Nanobody designs against a Xanthomonadaceae immunity protein

The target was an Immunity protein 63 domain-containing protein from Xanthomonadaceae.

Target sequence: MCDKLGHEWPLYAVPRHDGSPHVEVSGDQLSYVVTERGSEFERRTTTSQDDLLYWLTSDMVFSLAGHYELNHREAGRDFRRIMFARELELMGRINPAWRERKEAEILDILARHPYRDENEA

Starting nanobody, numbered sequentially along the chain: EVQLVESGGGLVQAGESLRLSCAASGSISGIMYEGWYRQPPGKQREGVAAIFRRNFKVYAESVKGRFAISKANAKNTVYLQMNSLRPEDTAVYYCKVAELPSSYWGQGTQVTVSS

Predicted starting complex, target first:
Amino acid sequence: MCDKLGHEWPLYAVPRHDGSPHVEVSGDQLSYVVTERGSEFERRTTTSQDDLLYWLTSDMVFSLAGHYELNHREAGRDFRRIMFARELELMGRINPAWRERKEAEILDILARHPYRDENEA
Amino acid sequence: EVQLVESGGGLVQAGESLRLSCAASGSISGIMYEGWYRQPPGKQREGVAAIFRRNFKVYAESVKGRFAISKANAKNTVYLQMNSLRPEDTAVYYCKVAELPSSYWGQGTQVTVSS
């Protein structure tokens, strides 16, 4: 799915009901849909192919950043420091505009949930 | 406030299996991931496995294919199935829940694998 990261990412056109996203297409509308145990938990709809690709790529980038943090943890520092930095780095390799978009999202998260190093062993 | 209690550790022989459990108490919201870490004798704590949102699972390379992480949301419990255990898997195993704004760690459970 994204050759710049050297990873294959499955794209689903049917619900798997395990929390994985799938894509629905209806006319010019593209939907990113998350289901679990037969229930829909999230749906994002757009006419923009860029939005859909951003959302799917964000999932892949998040998981790669999680794998990176698991293997490069820093004791005494909020784990999100490493994850967020890695997400931005990976997004920047793929699409500089997507990096900026991700950075804005991260800043919003941090405004509501500042880093807290004291909870990290 | 969240408290985590690990169980299922013990002494086993190489090649055997163990299943670790981590039961969470208290209210948990905003979970980013739930995971297992271990501290081998004389070494720093290292990552073993984690399960992220969208049920995405990651593993350290040293355990990939032998260990499996899972969760039972109705019980607030995360499991680590450890198969084909080796002496180098000997460690204190810790459960972690990473949530906004806090991370929580368990007290640890000892796993000892003899040859």

All structures and binding outcomes described here were computed, and none has been tested by experiment.

1. We begin with Lys96→Asn in the binder's CDR3, which reduced predicted binding. Lysine had formed a salt bridge with target Glu120, whereas the shorter, neutral asparagine found no lasting partner. Binder Tyr37 gained a hydrogen bond to target Arg73, but this apparently could not replace the charge pair.

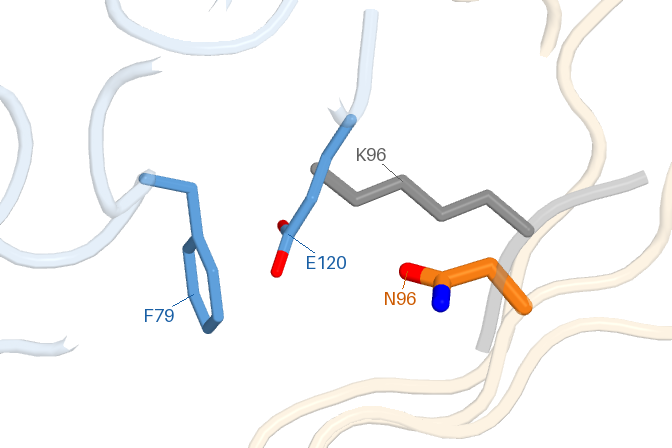
Lys96→Asn near target Phe79 and Glu120, with the old side chain gray, the new one orange and target residues blue. The close-ups each come from a single predicted structure, whose polar contacts are dashed; the text counts only contacts that most of the models share.

2. Further along CDR3, Leu100→Trp left predicted binding essentially unchanged. Both side chains rested against target Arg80 and His113, and binder Asn55 picked up a hydrogen bond to target Asp18. The site seemed to have room for a large ring without rewarding it, and leucine stayed.

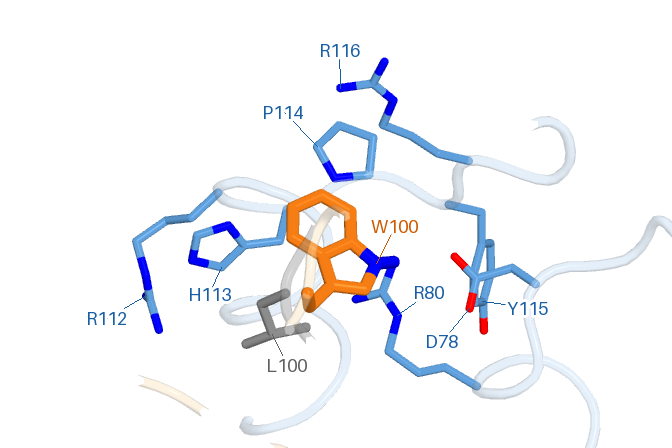
Leu100→Trp amid target Arg80, His113 and their neighbors.

3. Arg53→His, in CDR2, scored below the working design. Histidine lay against target Phe62, just as arginine had, and binder Asn55 gained contact with target Asp18. The contacts alone did not explain the drop, though arginine's positive charge or flexibility may have suited that aromatic neighbor better.

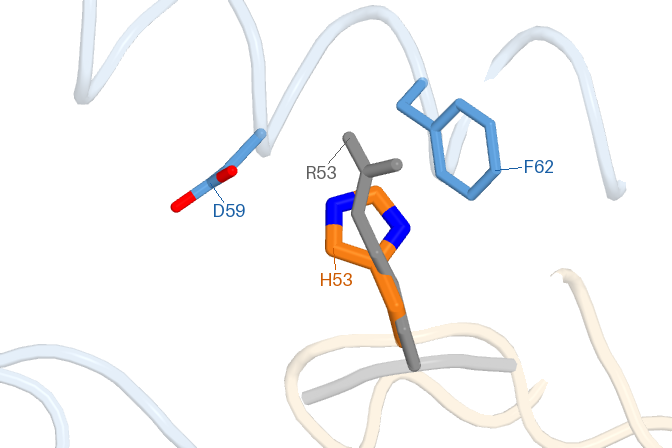
Arg53→His beside target Asp59 and Phe62.

4. At the same position, Arg53→Trp was predicted to be very harmful. Where arginine had leaned on target Phe62, there were now no contacts to interpret, because the complex could not be modeled reliably. With both ring substitutions faring worse, the position appeared to prefer a long, flexible, charged side chain.

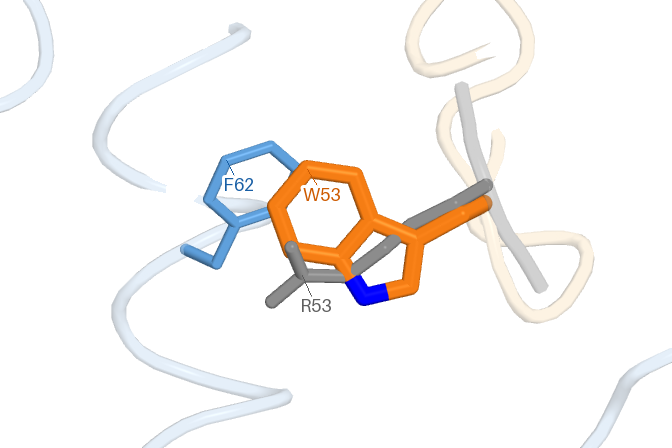
Arg53→Trp with target Phe62.

5. Ala98→Gly, back in CDR3, was predicted to be harmless. Alanine's methyl group had sat against target Phe79, which glycine only grazed, and binder Leu100 slipped away from target Arg80. These contacts seemed to contribute little, but removing them brought no advantage, so alanine remained.

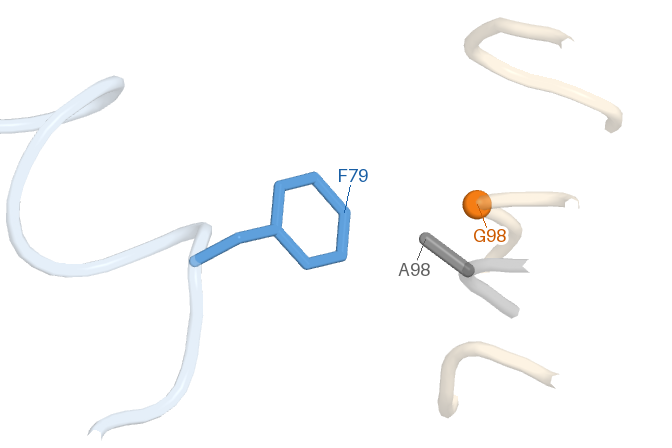
Ala98→Gly next to target Phe79.

6. With Arg54→Lys in CDR2, predicted binding was reduced. Arginine had touched target Gly19 and Val34, hydrogen-bonded to Tyr32 and paired with Glu42, despite the like charge of target Arg44 nearby. Lysine kept the salt bridge and lay against target Pro21, Tyr32, Val34 and Asp59, but lost the hydrogen bond. Binder Lys96 also lost its bridge to target Glu120. Charge alone seemed insufficient here, perhaps because arginine's branched tip can serve several partners at once.

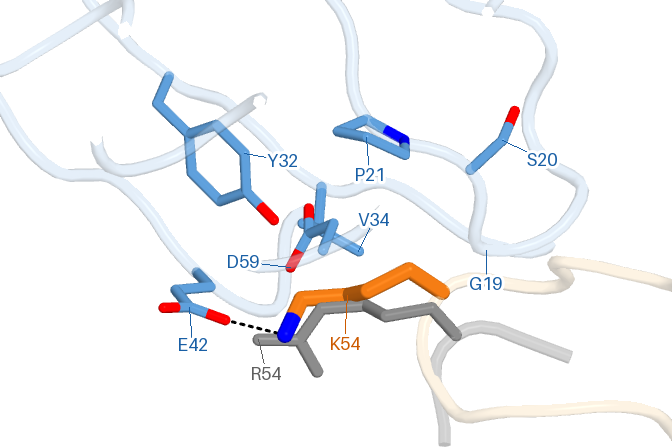
Arg54→Lys among target residues including Tyr32, Val34, Glu42 and Asp59.

7. Phe56→Leu, also in CDR2, scored about level with the working design. Phenylalanine had reached both Trp9 and Ser63 of the target, while leucine reached only Ser63. The aromatic contact with Trp9 therefore looked dispensable, although the mutation was not carried forward.

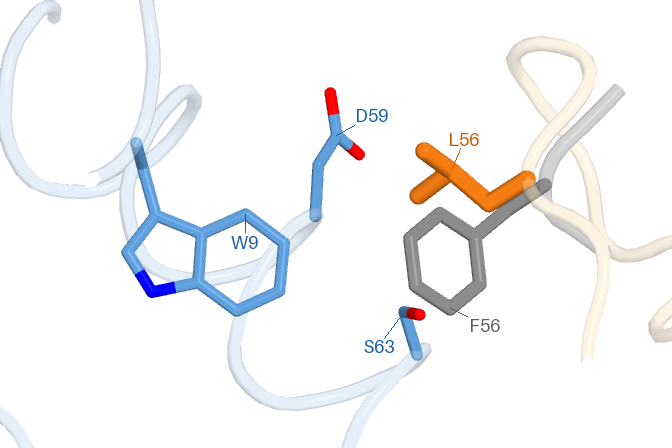
Phe56→Leu near target Trp9, Asp59 and Ser63.

8. Tyr59→Leu, at the end of CDR2, was predicted to be harmful. Tyrosine had only brushed target His67 and Leu70, and leucine brushed His67 alone. Elsewhere, binder Asn55 gained a hydrogen bond to target Asp18, while binder Lys96 lost its salt bridge to target Glu120 and sat near the like-charged Arg73. With so little direct contact at stake, the cost may have come from that distant rearrangement.

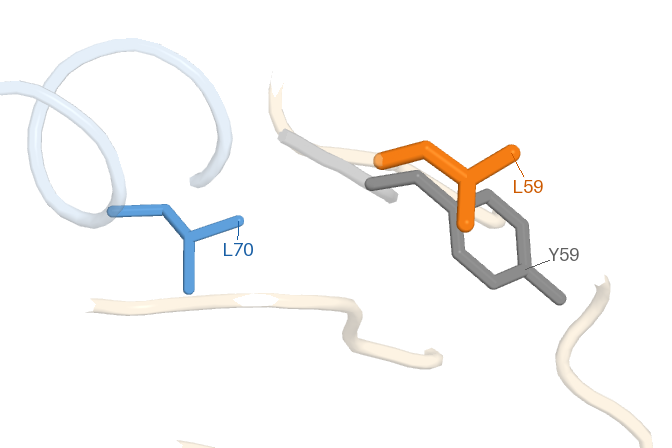
Tyr59→Leu beside target Leu70.

9. Pro101→Ser in CDR3 improved predicted binding. Proline had made only glancing contact with target His113 and Asn119, whereas serine settled against His113. Its neighbor, binder Leu100, exchanged packing against target Arg80 for a backbone hydrogen bond to it. Proline's ring restricts the backbone, so removing it plausibly let the loop fit more closely. This became the working design.

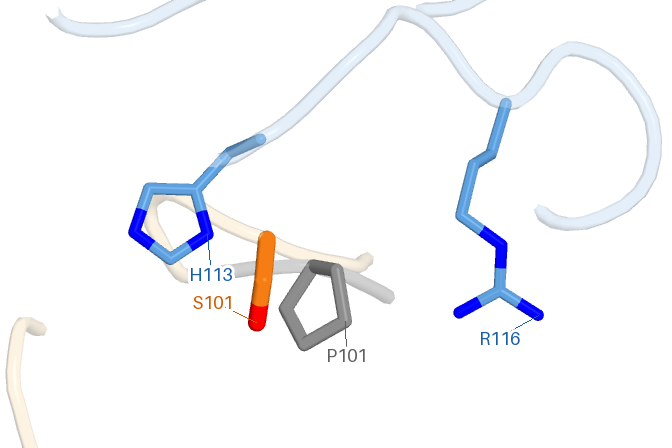
Pro101→Ser near target His113 and Arg116.

10. Ala50→Thr, in CDR2, scored far below the new working design. Neither residue did more than skim target Leu70, but the surroundings shifted. Binder Tyr37 lost its packing against target Arg73, and binder Arg45 lost its backbone hydrogen bond to that residue. Target Met83 now met binder Met32 instead of Phe52. The larger, branched threonine probably disturbed the neighbors that formed the binding face.

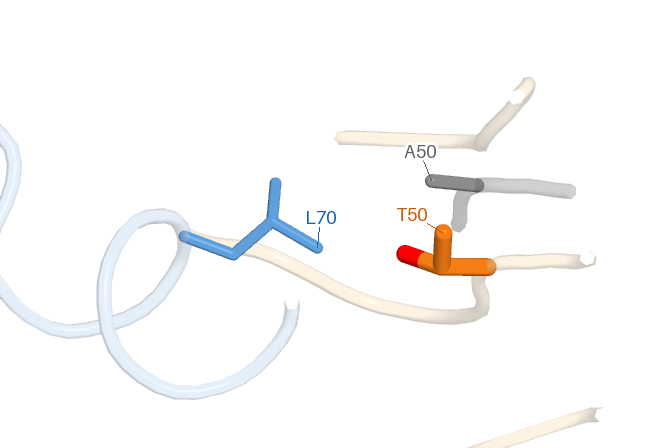
Ala50→Thr next to target Leu70.

11. Predicted binding was sharply reduced by Phe52→Trp in CDR2. Phenylalanine had fitted against Phe62, Gly66 and Met83 on the target's helices. Tryptophan kept these and added Ser63, yet binder Met32 lost target Phe79 and Arg80, and binder Ser102 lost a hydrogen bond to target Asn119. Binder Arg53 also came near the like charge of target Arg44. The double ring may have been too bulky to let the rest of the binder sit properly.

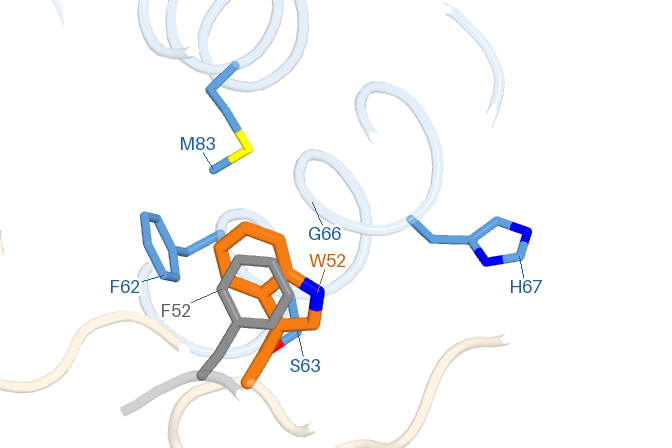
Phe52→Trp with target Phe62, Ser63, Gly66, His67 and Met83.

12. Leu100→Ile left predicted binding about where it was. Isoleucine preserved the backbone hydrogen bond to target Arg80 and the contact with His113, and also reached Ile109. As with tryptophan earlier, the exact hydrophobic shape seemed to matter little at this CDR3 position, and leucine was retained.

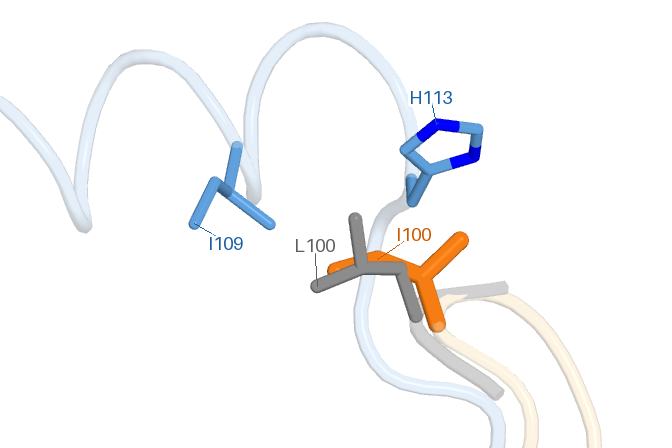
Leu100→Ile beside target Ile109 and His113.

13. In CDR1, Tyr33→Val scored above the working design and replaced it. The small valine still met target Phe79, as tyrosine had, and binder Val58 gained contact with target Leu70. Meanwhile, binder Ser102 lost its hydrogen bond to target Asn119, and binder Trp105 left target Ala121. These exchanges did not clearly explain the gain, though a compact hydrophobic group may have fitted more easily beside Phe79.

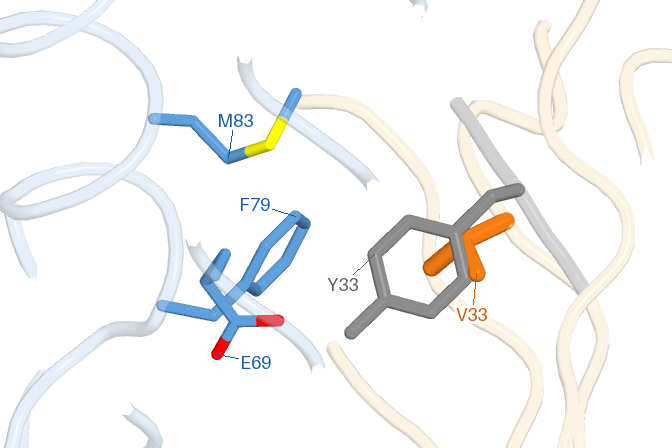
Tyr33→Val near target Glu69, Phe79 and Met83.

14. Lys96→Val was predicted to be severely harmful. In the working design, this CDR3 lysine lay along target Phe79 and formed the salt bridge with Glu120. With valine, no trustworthy binding arrangement emerged. Together with the asparagine result, this suggested that the position needed lysine's reach and positive charge.

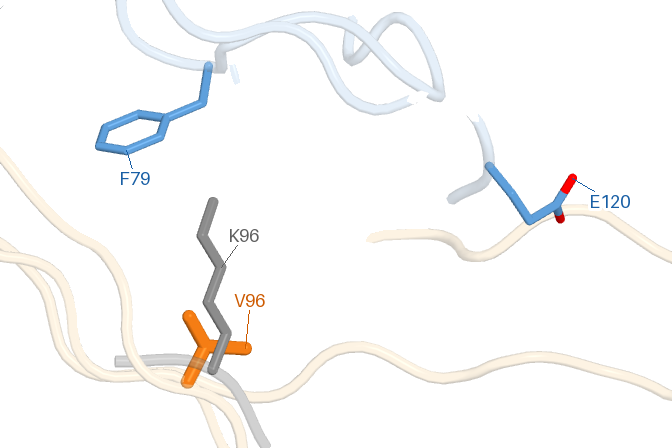
Lys96→Val with target Phe79 and Glu120.

15. Phe52→Tyr was predicted to be harmless. Tyrosine kept the contacts with target Phe62, Gly66 and Met83, and its hydroxyl added a hydrogen bond to the Gly66 backbone. That bond brought no clear benefit, possibly because burying a hydroxyl costs it its bonds to water. Phenylalanine stayed.

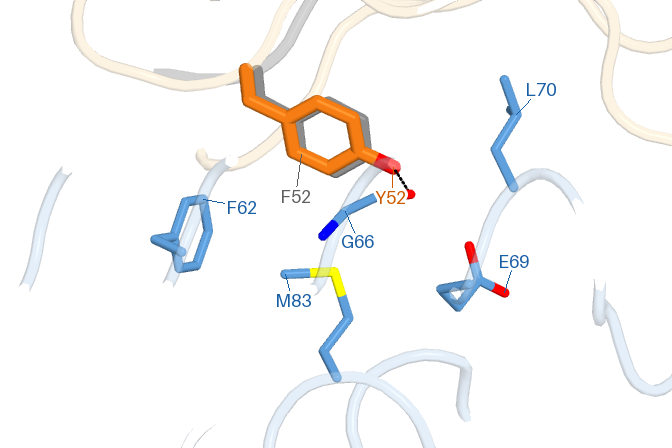
Phe52→Tyr among target Phe62, Gly66, Glu69, Leu70 and Met83.

16. With Val58→Thr in CDR2, predicted binding was improved. Valine had rested on target His67 and Leu70. Threonine, similar in shape but carrying a hydroxyl, gave up Leu70 and both touched and hydrogen-bonded to His67. In the binder's framework, Arg45 also gained packing against target Arg73. A polar partner probably suited the histidine better, and this became the working design.

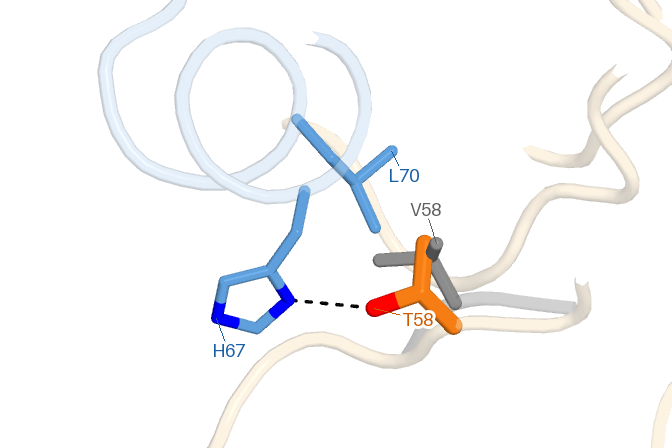
Val58→Thr beside target His67 and Leu70.

17. Next door, Tyr59→Met scored about the same as the working design and was not adopted. Both residues made only light contact with target His67, Leu70 and Asn71. Binder Glu61 gained a backbone hydrogen bond to target Asn71, while binder Arg45 lost its packing on target Arg73. Such faint contacts did not reveal why methionine was tolerated when leucine, in an earlier background, was not.

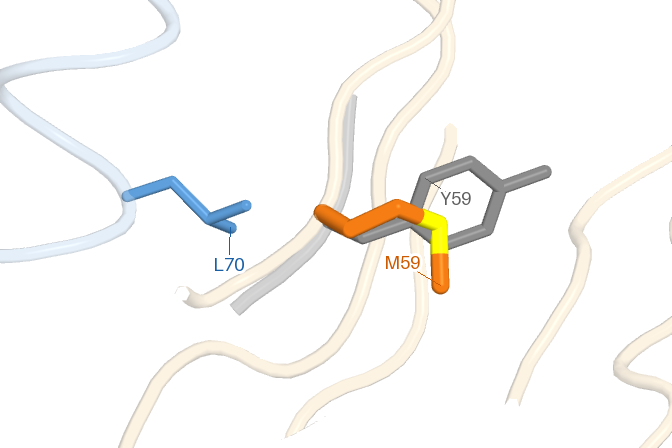
Tyr59→Met next to target Leu70.

18. Phe52→Ser greatly reduced predicted binding. Serine touched target Phe62 but lost Gly66 and Met83. Binder Val33 also left target Phe79, binder Arg45 let go of target Arg73, and binder Arg53 approached the like-charged target Arg44. New contacts from binder Asn55 and Phe56 did not compensate. With serine apparently too small and tryptophan too large, a single aromatic ring looked like the best fit.

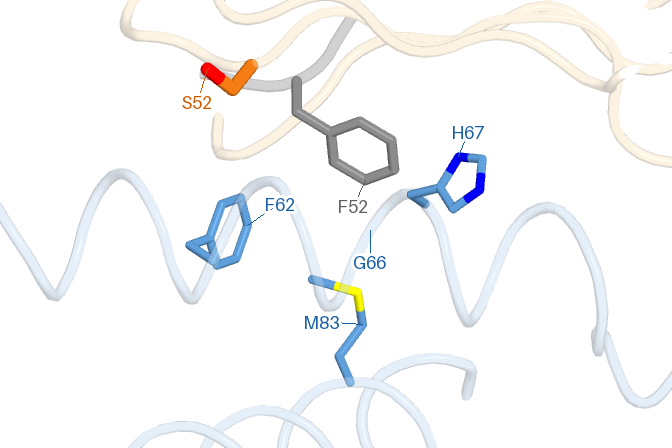
Phe52→Ser with target Phe62, Gly66, His67 and Met83.

19. Ser103→Gly in CDR3 scored below the working design. Serine had sat against target Asn119, whereas glycine held no persistent contact. Losing that contact, perhaps along with greater loop flexibility, offered a likely explanation, and serine was kept.

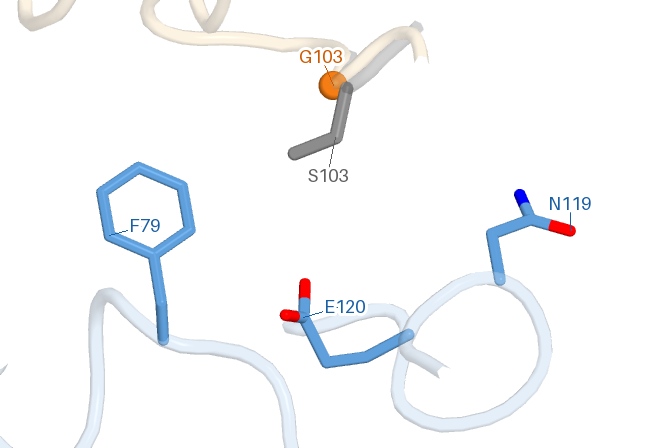
Ser103→Gly near target Phe79, Asn119 and Glu120.

The best design overall carried Tyr33→Val/Val58→Thr/Pro101→Ser. Its predicted binding was greatly improved over the starting nanobody, and its interface was modeled with confidence.

Final sequence: EVQLVESGGGLVQAGESLRLSCAASGSISGIMVEGWYRQPPGKQREGVAAIFRRNFKTYAESVKGRFAISKANAKNTVYLQMNSLRPEDTAVYYCKVAELSSSYWGQGTQVTVSS

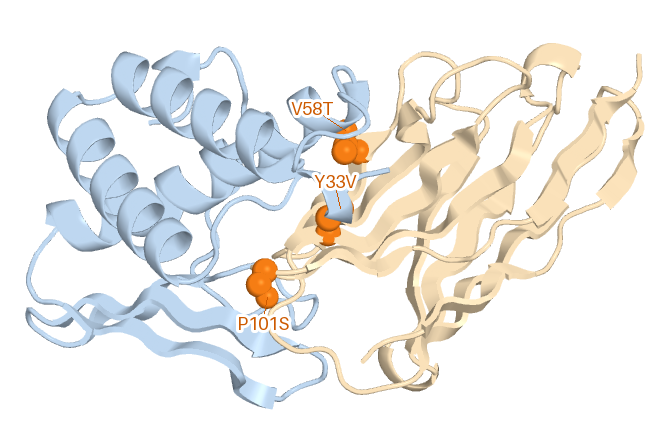
The whole final complex, with the target pale blue, the binder pale orange and the side chains that differ from the start as orange spheres.

So what did this target want from a binder? On its helical surface, the predictions favored a single aromatic ring, phenylalanine or tyrosine, at binder position 52, covering target Phe62, Gly66 and Met83. Beside it they favored arginine at 53 against target Phe62, a compact valine at 33 against target Phe79, and threonine at 58 to hydrogen-bond with target His67.

Around that patch, they favored long, positive side chains facing the target's glutamates: binder Arg54 for Glu42, with its additional bond to Tyr32, and binder Lys96 for Glu120. In CDR3, they preferred serine to proline at 101 and to glycine at 103. Binder positions 56, 98 and 100 tolerated the substitutions tried.

The predictions argued against much larger or smaller residues at binder position 52, rings at 53, lysine at 54, short neutral residues at 96, threonine at 50 and leucine at 59. An added contact was often not enough, and several of the changes predicted to be most harmful also disrupted contacts elsewhere on the binding face.